# Redesigning a minibinder for a Paenibacillus barstar domain protein

The target is a barstar (barnase inhibitor) domain-containing protein from Paenibacillus.

Target sequence: MLSNIKELFGDLDFFSKQVAEADLSTIMFEKYDFSKGYMAIDTIFTKCDQFLNLKEAFAAIFCKELHDMHEWDISTQHSPDDLQWIKAIKEIWIPENYLKFEGIQLEFVDVNNFIKKVEYDLESLNVTKTAANNFFMKITENPEVIRLKKGHVYDKFFCQNNDYYFIYEWGIYA

Starting binder: MKLSELLEVIREIREELSEALRNGASDRDLRRIADDIISRHAGDADDDDIAQIKRAVYKMVFYLRKELRR

In silico complex, binder last:
């Protein structure tokens, strides 16, 4: 898992092409999002069996995340069309979200520490066990965990278990 | 900058963007407001701080609009 993600960030031409070629209309995603005050948890799940390999799955999740958020960013900088979208991915979003400043962390995370963080984050948002049960069962089913980025006000992970690839992001912004 | 200072900047941005959204601000207005706030704090901020503020701002508009649609 880790070496494949490092290869993507080491080859932006390839990575941006993979993101641009993802066909979100044919890919099923599940989202579990929680927020309270200025704090939020964002997650995107996708089943492993939809992809030939991890690189395709990671690009598809990244594309999904950008599409869900780009409503604001695209409308202020670019017209949403294929050519401007591909250019924005390669020249703006991959660099600004993953490469500039603190950069990519790309390190394995101890599963027990990840689970403790998830429990702490849910508790901080007053999310009940019932509301979080399906989410918690999916996220804790023997995952391999990589931290993508960590700052003072966010922490972002890419994870894989037997059934799912998923992103877990915690942040102070809502 | 210190974490407490960073959190205050993010809270200030959220309050201004929230007020702008309640007043019907366009996406262009929101970008201008966000850029103005980031610019005001650039003198005290290093590149890491600016990046963290920008990430928070990009997510704020999404969550604030979701809150207003409730």
């Amino acid at each position: 898992m880790l070496s494949n993600i490092k290869e993507l960030f080491g080859d932006l031409d390839f990575f941006s092409k993979q993101v641009a070629e993802a066909d979100l209309s044919t890919i099923m995603f599940e989202k579990y999002d929680f927020s309270k005050g200025y704090m939020a948890i964002d997650t995107i799940f996708t089943k492993c069996d939809q992809f030939l390999n991890l690189k395709e799955a990671f690009a598809a999740i990244f594309c999904k995340e950008l599409h869900d958020m780009h409503e604001w960013d695209i409308s202020t900088q670019h017209s949403p069309d294929d050519l401007q979208w591909i250019k924005a991915i390669k020249e703006i979003w991959i660099p600004e979200n993953y490469l500039k400043f603190e950069g990519i962390q790309l390190e394995f995370v101890d599963v027990n520490n990840f689970i403790k963080k998830v429990e702490y984050d849910l508790e901080s948002l007053n999310v009940t066990k019932t509301a979080a049960n399906n989410f918690f069962m999916k996220i804790t089913e023997n995952p391999e965990v990589i931290r993508l980025k960590k700052g003072h006000v966010y922490d972002k992970f890419f994870c894989q278990n037997n059934d799912y690839y998923f992103i877990y992001e915690w942040g102070i912004y809502a | 900058m210190k974490l407490s200072e960073l959190l205050e900047v993010i809270r200030e941005i959220r309050e201004e963007l929230s007020e702008a959204l309640r007043n019907g601000a366009s996406d262009r207005d929101l970008r201008r407001i966000a850029d103005d706030i980031i610019s005001r704090h650039a003198g005290d901020a290093d590149d890491d701080d600016i990046a963290q503020i920008k990430r928070a701002v990009y997510k704020m508009v999404f969550y604030l609009r979701k809150e207003l649609r409730r």

None of these binders has been made or tested, so every structure and binding effect here is a prediction.

1. Q: The starting design, our first template, has no reliable placement on the target. What do p.Arg28His in binder helix 2 and p.Ala51Gln in helix 3 do?

A: Predicted binding stays about the same. The variant finds no definite position either, and the template is unchanged.

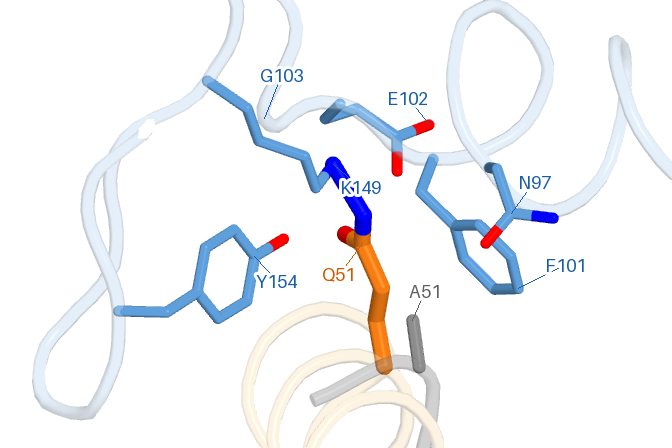
Binder replacement p.Ala51Gln near target Phe101, Lys149 and Tyr154, with the old side chain gray, the new one orange and target residues blue. These views use one predicted model apiece and draw its polar contacts as dashes; only those that persist from model to model count as bonds in the text.

2. Q: Binder Asp47, in helix 3, has no known partner. What about p.Asp47Val?

A: Trading this acid for a hydrophobic side chain is predicted to make little difference. The placement is still uncertain, so Asp47 stays.

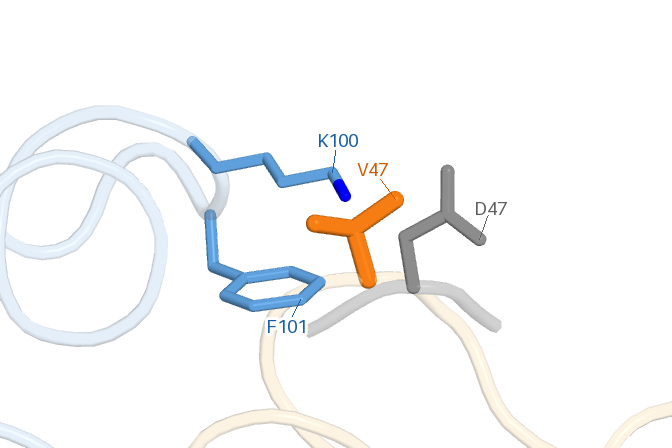
Binder p.Asp47Val with target Lys100 and Phe101.

3. Q: Binder Asp27, in helix 2, also has no established contacts. How does p.Asp27Asn fare?

A: It is predicted to strengthen binding and becomes the template. The binder now docks, with Asn27 against Trp72 and Thr76 of a target helix and hydrogen-bonded to its Ser75. A neutral amide is probably easier to bury there than a carboxylate of similar size.

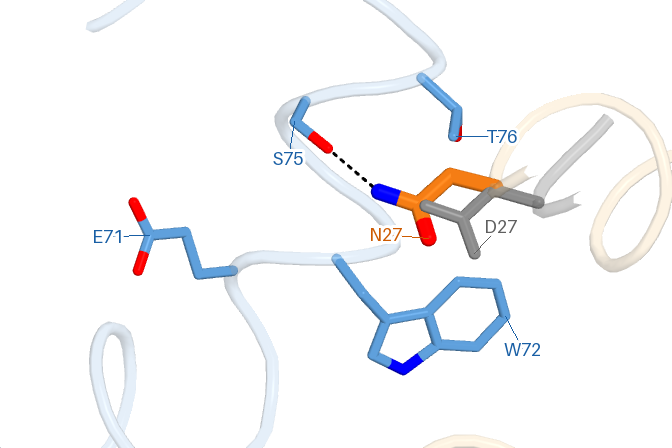
Binder p.Asp27Asn with target Glu71, Trp72, Ser75 and Thr76.

4. Q: Binder Arg14, in helix 1, hydrogen-bonds to target Tyr38 and rests against it, Tyr173 and Ala174. What follows from p.Arg14Tyr?

A: This replacement is predicted to strengthen binding and is carried forward. Tyr14 gives up Tyr38 but keeps the other partners, while binder Arg28 reaches target Thr76. A flat ring may cover the target's C-terminal residues better than a flexible, charged chain.

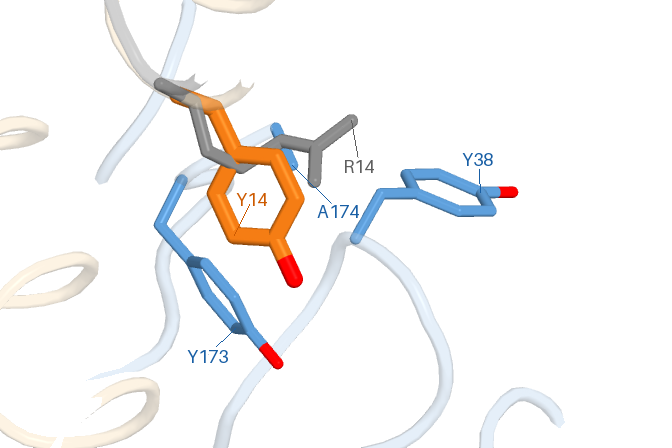
Binder p.Arg14Tyr with target Tyr38, Tyr173 and Ala174.

5. Q: Binder Val61, in helix 3, sits against target Trp72. What is the effect of p.Val61Gln?

A: Binding is predicted to weaken sharply, so Val61 stays. Gln61 has no lasting partner. Binder Tyr58 shifts from target His70 and Trp72 to Met69, and binder Arg55 loses its hydrogen bond to target Asn97. The tryptophan ring seems to favor a compact, nonpolar neighbor here.

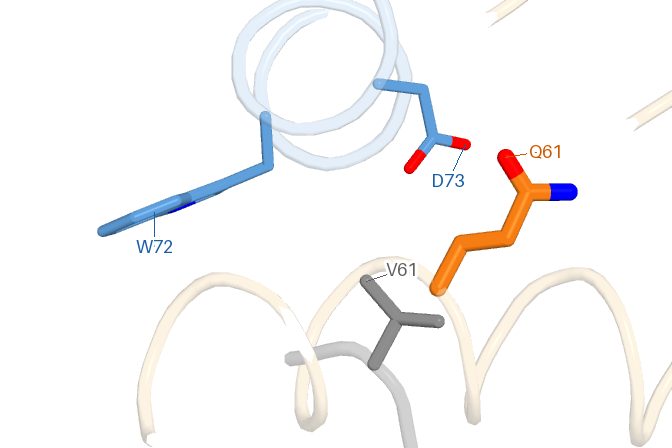
Binder p.Val61Gln with target Trp72 and Asp73.

6. Q: In binder helix 1, Leu3 touches target His152 and Leu7 touches Ile172. What happens with p.Leu3Glu and p.Leu7Gly?

A: The pair is predicted to weaken binding greatly and is dropped. The binder no longer has a dependable position. Both replacements remove hydrophobic surface, and glycine can destabilize a helix, so either could be responsible.

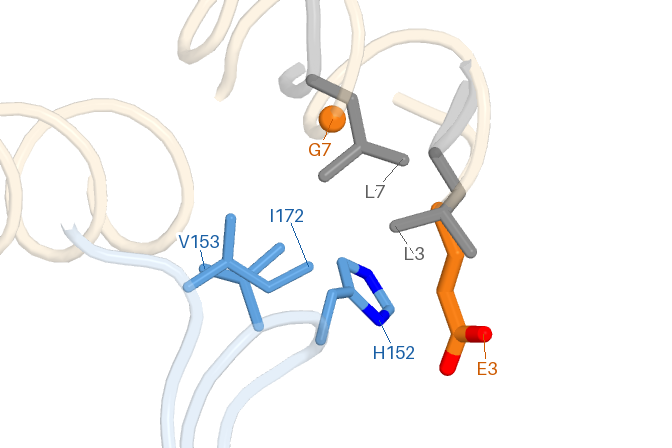
Binder p.Leu3Glu and p.Leu7Gly with target His152, Val153 and Ile172.

7. Q: In binder helix 3, Asp47 grazes target Lys100, Ala56 grazes Ile172 and Tyr173, and Val61 meets Trp72. What do p.Asp47Met, p.Ala56Tyr and p.Val61His do together?

A: They are predicted to weaken binding severely, and the template stands. Docking becomes uncertain. Tyrosine may not fit in alanine's space, and histidine again puts a polar group at position 61, but these effects cannot be separated.

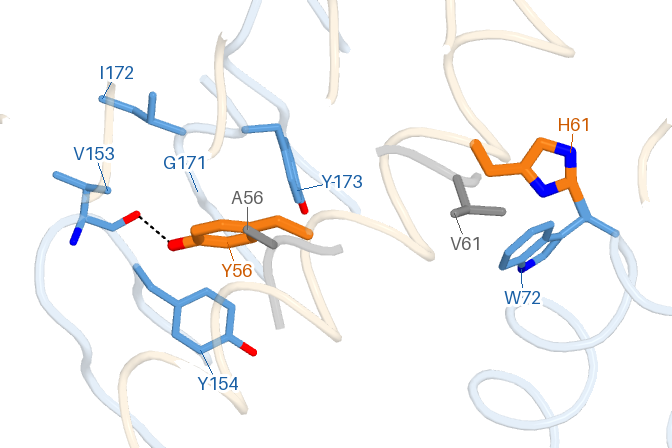
Binder p.Ala56Tyr and p.Val61His with target Trp72, Ile172, Tyr173 and nearby residues.

8. Q: Binder Arg55 forms salt bridges with target Glu65 and Glu169, hydrogen-bonds to Asn97, touches Tyr154 and lies near the like-charged Lys156. Further along helix 3, Tyr58 contacts target His70, Trp72 and Asp73, hydrogen-bonding to the last, and Met60 contacts Tyr173. How do p.Arg55Asp, p.Tyr58Thr and p.Met60Ala fare?

A: Together they are predicted to strengthen binding, giving a new template. Asp55 pairs with target Lys149 and keeps Tyr154, though it sits near the negative Glu169. Thr58 lies against target Met69 and His70, and Ala60 still reaches Tyr173. Binder Gln52 loses its packing against target His152, and binder Lys59 its salt bridge to Asp42. Shorter side chains may let the helix seat more comfortably, but no single replacement can be credited.

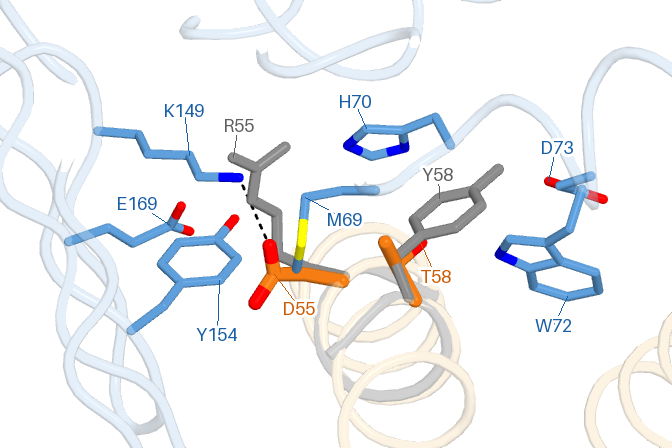
Binder p.Arg55Asp and p.Tyr58Thr with target Met69, His70, Lys149, Tyr154, Glu169 and nearby residues.

9. Q: In binder helix 3, Ala51 brushes target Tyr154, while Lys59 forms a salt bridge with Glu169 and lies along it, Gly171 and Tyr173. What comes of p.Ala51Ser with p.Lys59Met?

A: Predicted binding weakens drastically, and neither is kept. The model cannot place this variant with confidence. Methionine cannot supply lysine's charge, a plausible cause, though serine may contribute too.

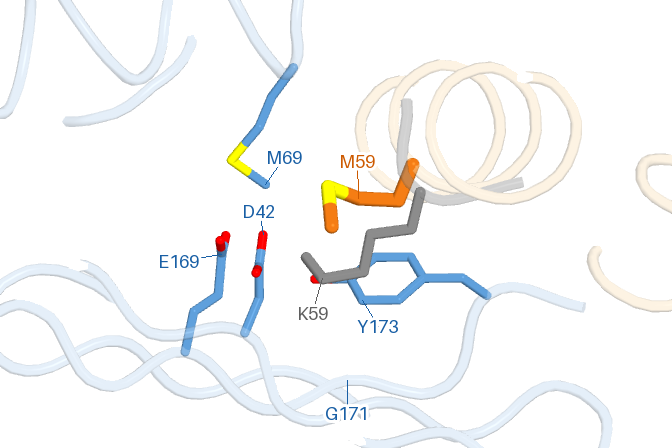
Binder p.Lys59Met with target Asp42, Met69, Glu169, Gly171 and Tyr173.

10. Q: Binder Tyr14 covers target Tyr173 and Ala174, and binder Val57 touches Trp72. Binder Gln52 contacts target Gly151, Val153 and Tyr154 and hydrogen-bonds to the backbone of His152 and Val153. What about p.Tyr14Phe, p.Gln52Phe and p.Val57Met?

A: This more hydrophobic set is predicted to weaken binding by a wide margin and is discarded. No clear docking survives. Phenylalanine cannot make Gln52's hydrogen bonds, although the lost hydroxyl at 14 or the longer chain at 57 could also matter.

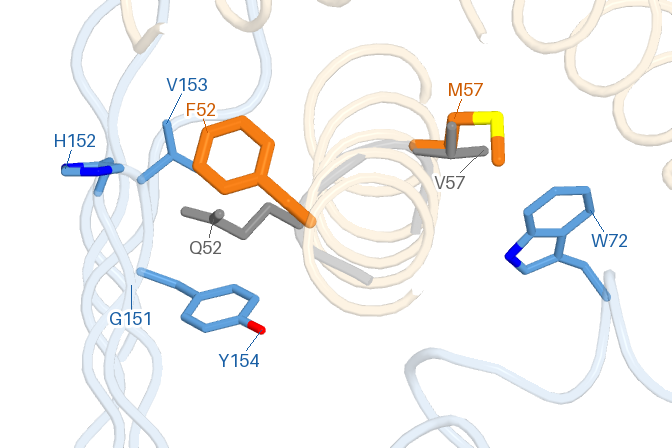
Binder p.Gln52Phe and p.Val57Met, overlaid on the template's pose, with target Trp72 and Gly151 through Tyr154.

11. Q: Binder Arg28, in helix 2, now only skims target Thr76, and Lys54, in helix 3, forms a salt bridge with target Glu96. What do p.Arg28Gln and p.Lys54Tyr bring?

A: They are predicted to weaken binding substantially, so both original residues stay. The binder's position becomes unclear. Losing the salt bridge, or positive charge generally, may be costly against this acidic target.

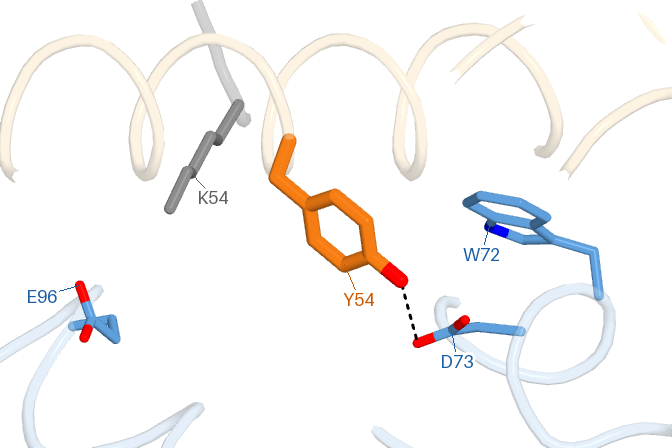
Binder p.Lys54Tyr with target Trp72, Asp73 and Glu96.

12. Q: Binder Glu16, in helix 1, makes no persistent target contact, while Gln52 holds the target's Gly151 to Tyr154 stretch. How do p.Glu16Ser and p.Gln52Asp fare?

A: The variant is predicted to strengthen binding and takes over as the template. Ser16 also lacks a partner. Asp52 nestles against target Gly151, His152 and Val153, keeping the hydrogen bond to the His152 backbone. Binder Lys59 regains target Asp42 and adds Tyr154. In helix 1, Leu6 replaces Leu3 against target His152, and Ile10 leaves Val153. A short hydrogen-bond acceptor may suit this loop, though an indirect effect of Ser16 remains possible.

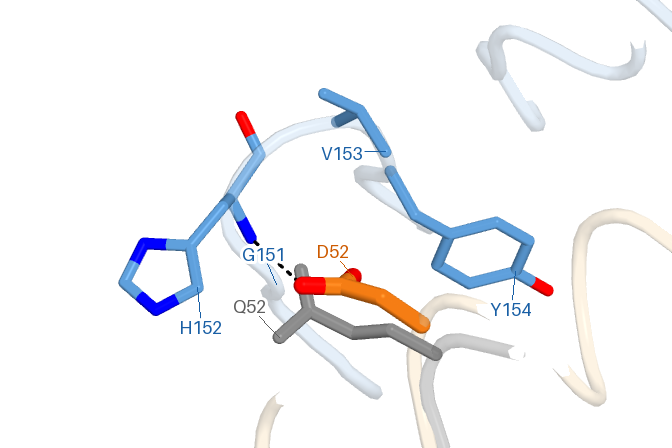
Binder p.Gln52Asp with target Gly151, His152, Val153 and Tyr154.

13. Q: Binder Arg31, in helix 2, pairs with target Asp73 and touches Thr76. Binder Asp55 pairs with target Lys149 and touches Tyr154, and binder Ala60 meets Tyr173. What results from p.Arg31Thr, p.Asp55Val and p.Ala60Glu?

A: Binding is predicted to weaken markedly, and the template holds. Thr31 loses touch with the target, while Val55 keeps only Tyr154 and Glu60 stays on Tyr173. Binder Lys59 slips off target Tyr154 and Gly171. The missing salt bridges are a likely cost, and the new acid at 60 may be another.

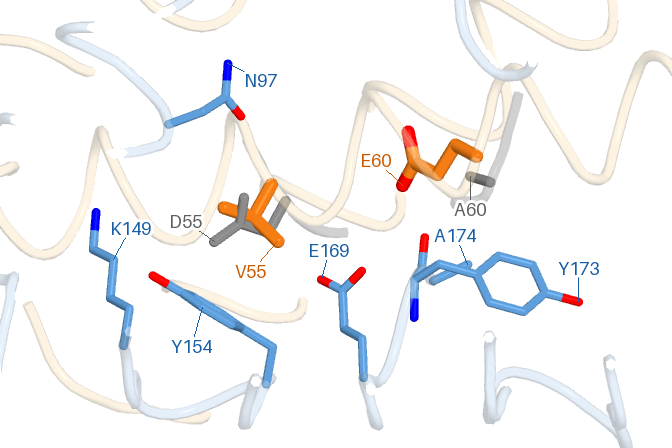
Binder p.Asp55Val and p.Ala60Glu with target Lys149, Tyr154, Glu169, Tyr173 and nearby residues.

14. Q: Binder Leu3 lightly touches target Val153, Tyr14 covers Tyr173 and Ala174, and Asp52 holds the His152 loop. What do p.Leu3Phe, p.Tyr14Asn and p.Asp52Gly do?

A: The combination is predicted to weaken binding and is set aside. Phe3 reaches target His152 and Val153, and Asn14 touches Ala174 and hydrogen-bonds to the Tyr173 backbone. Gly52 makes only glancing contact, and binder Asp48 takes over the bond to the His152 backbone. Binder Asp55 loses target Lys149 and Tyr154. The new contacts apparently do not make up for those lost.

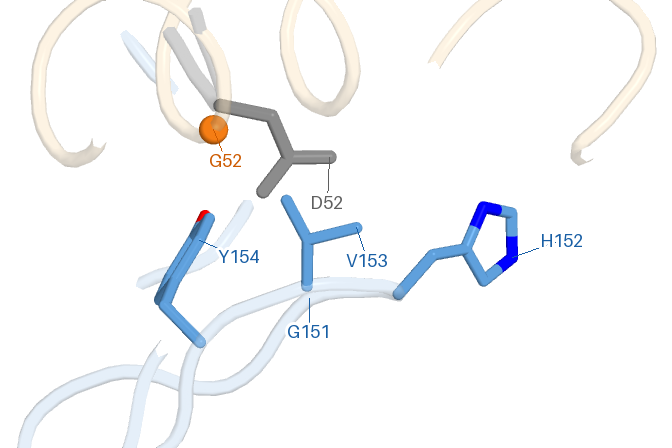
Binder p.Asp52Gly with target Gly151 through Tyr154.

15. Q: Binder Asn27 rests on target Trp72. Binder Lys59 forms salt bridges with target Asp42 and Glu169 and lies against Tyr154, Gly171 and Tyr173. What happens with p.Asn27His and p.Lys59Gln?

A: A large weakening of binding is predicted, and neither is adopted. The variant has no trustworthy placement. Glutamine lacks the charge to pair with the target's acids, and histidine may crowd Trp72.

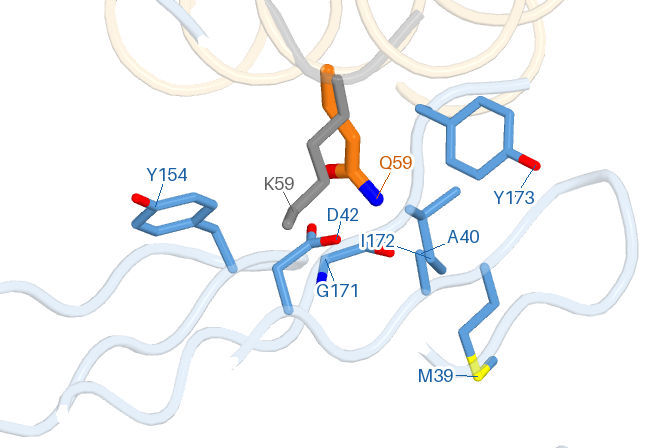
Binder p.Lys59Gln, overlaid on the template's pose, with target Asp42, Tyr154, Gly171, Tyr173 and nearby residues.

16. Q: Binder Leu6 contacts target His152, and binder Ala60 contacts Tyr173. How do p.Leu6Tyr and p.Ala60Glu fare?

A: They are predicted to weaken binding heavily, leaving the template in place. Tyr6 keeps target His152, and Glu60 touches Tyr173 and Ala174. Binder Arg11 and Tyr14 reach target Tyr38, but binder Leu7 leaves Ile172, and binder Asp52 leaves Gly151 and Val153. The larger side chains may shift the binder. Glu60 may also be repelled by the target's C-terminal carboxylate, though it is never tried alone.

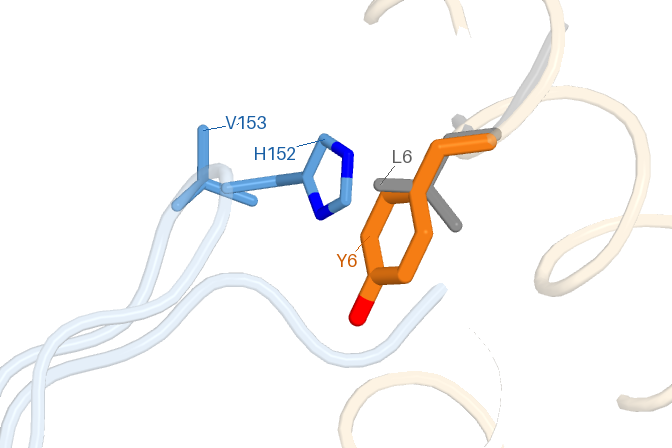
Binder p.Leu6Tyr with target His152 and Val153.

17. Q: With binder Lys59 bridging target Asp42 and Glu169 beside Tyr154, Gly171 and Tyr173, what does p.Lys59Met do by itself?

A: It is predicted to weaken binding, so Lys59 stays. Met59 still contacts target Tyr154, Gly171 and Tyr173 and adds Ala40, but the salt bridges are gone. Since much of the packing survives, the charge is probably what is missed, consistent with variants 9 and 15.

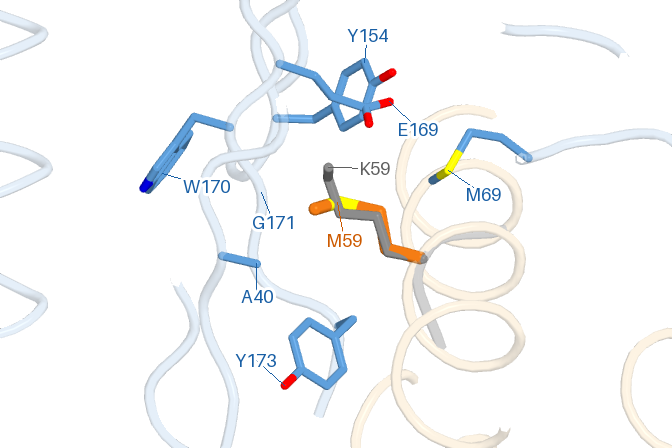
Binder p.Lys59Met with target Ala40, Tyr154, Glu169, Gly171, Tyr173 and nearby residues.

The best design overall is variant 12, which carries p.Arg14Tyr, p.Glu16Ser, p.Asp27Asn, p.Gln52Asp, p.Arg55Asp, p.Tyr58Thr and p.Met60Ala. It is predicted to bind far more strongly than the starting design, with a confidently modelled interface.

Final binder: MKLSELLEVIREIYESLSEALRNGASNRDLRRIADDIISRHAGDADDDDIADIKDAVTKAVFYLRKELRR

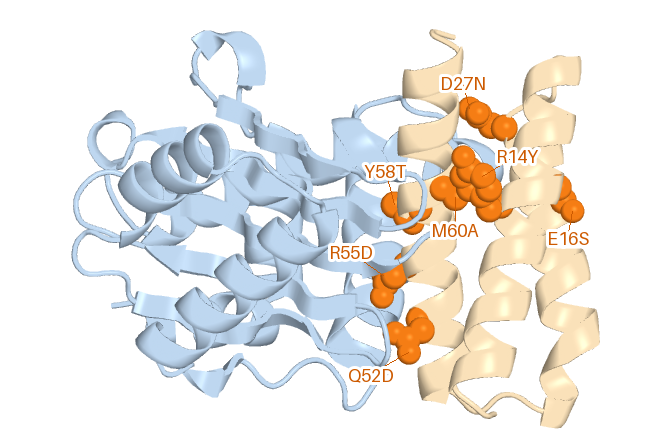
The whole final complex, with the target pale blue, the binder pale orange and side chains that differ from the start as orange spheres.

What does this target want from a binder? Around its Trp72, the predictions favor a neutral amide at binder position 27 and a compact hydrophobe at 61, alongside Leu30 and Val57. Over its C-terminal residues, they favor tyrosine at binder position 14, beside Leu7 and Ile10. Between these patches they favor lysine at 59, to pair with target Asp42 and Glu169. Positions 14, 27, 59 and 61 have the clearest support, because each is changed alone.

Evidence from combined replacements favors aspartate at binder position 52 for the target's His152 loop, aspartate at 55 for Lys149, and small residues at 58 and 60. The model also pairs binder Arg31 with target Asp73. Binder Phe62 meets target Met69, Tyr63 hydrogen-bonds to Asp42 and Lys66 pairs with Asp33, though these positions are never varied.

The predictions argue against removing the charge at binder position 59 or placing a polar side chain at 61. More tentatively, they disfavor glutamate at 60, stripping the leucines from helix 1, and giving up the polar contacts at 31, 52, 54 and 55.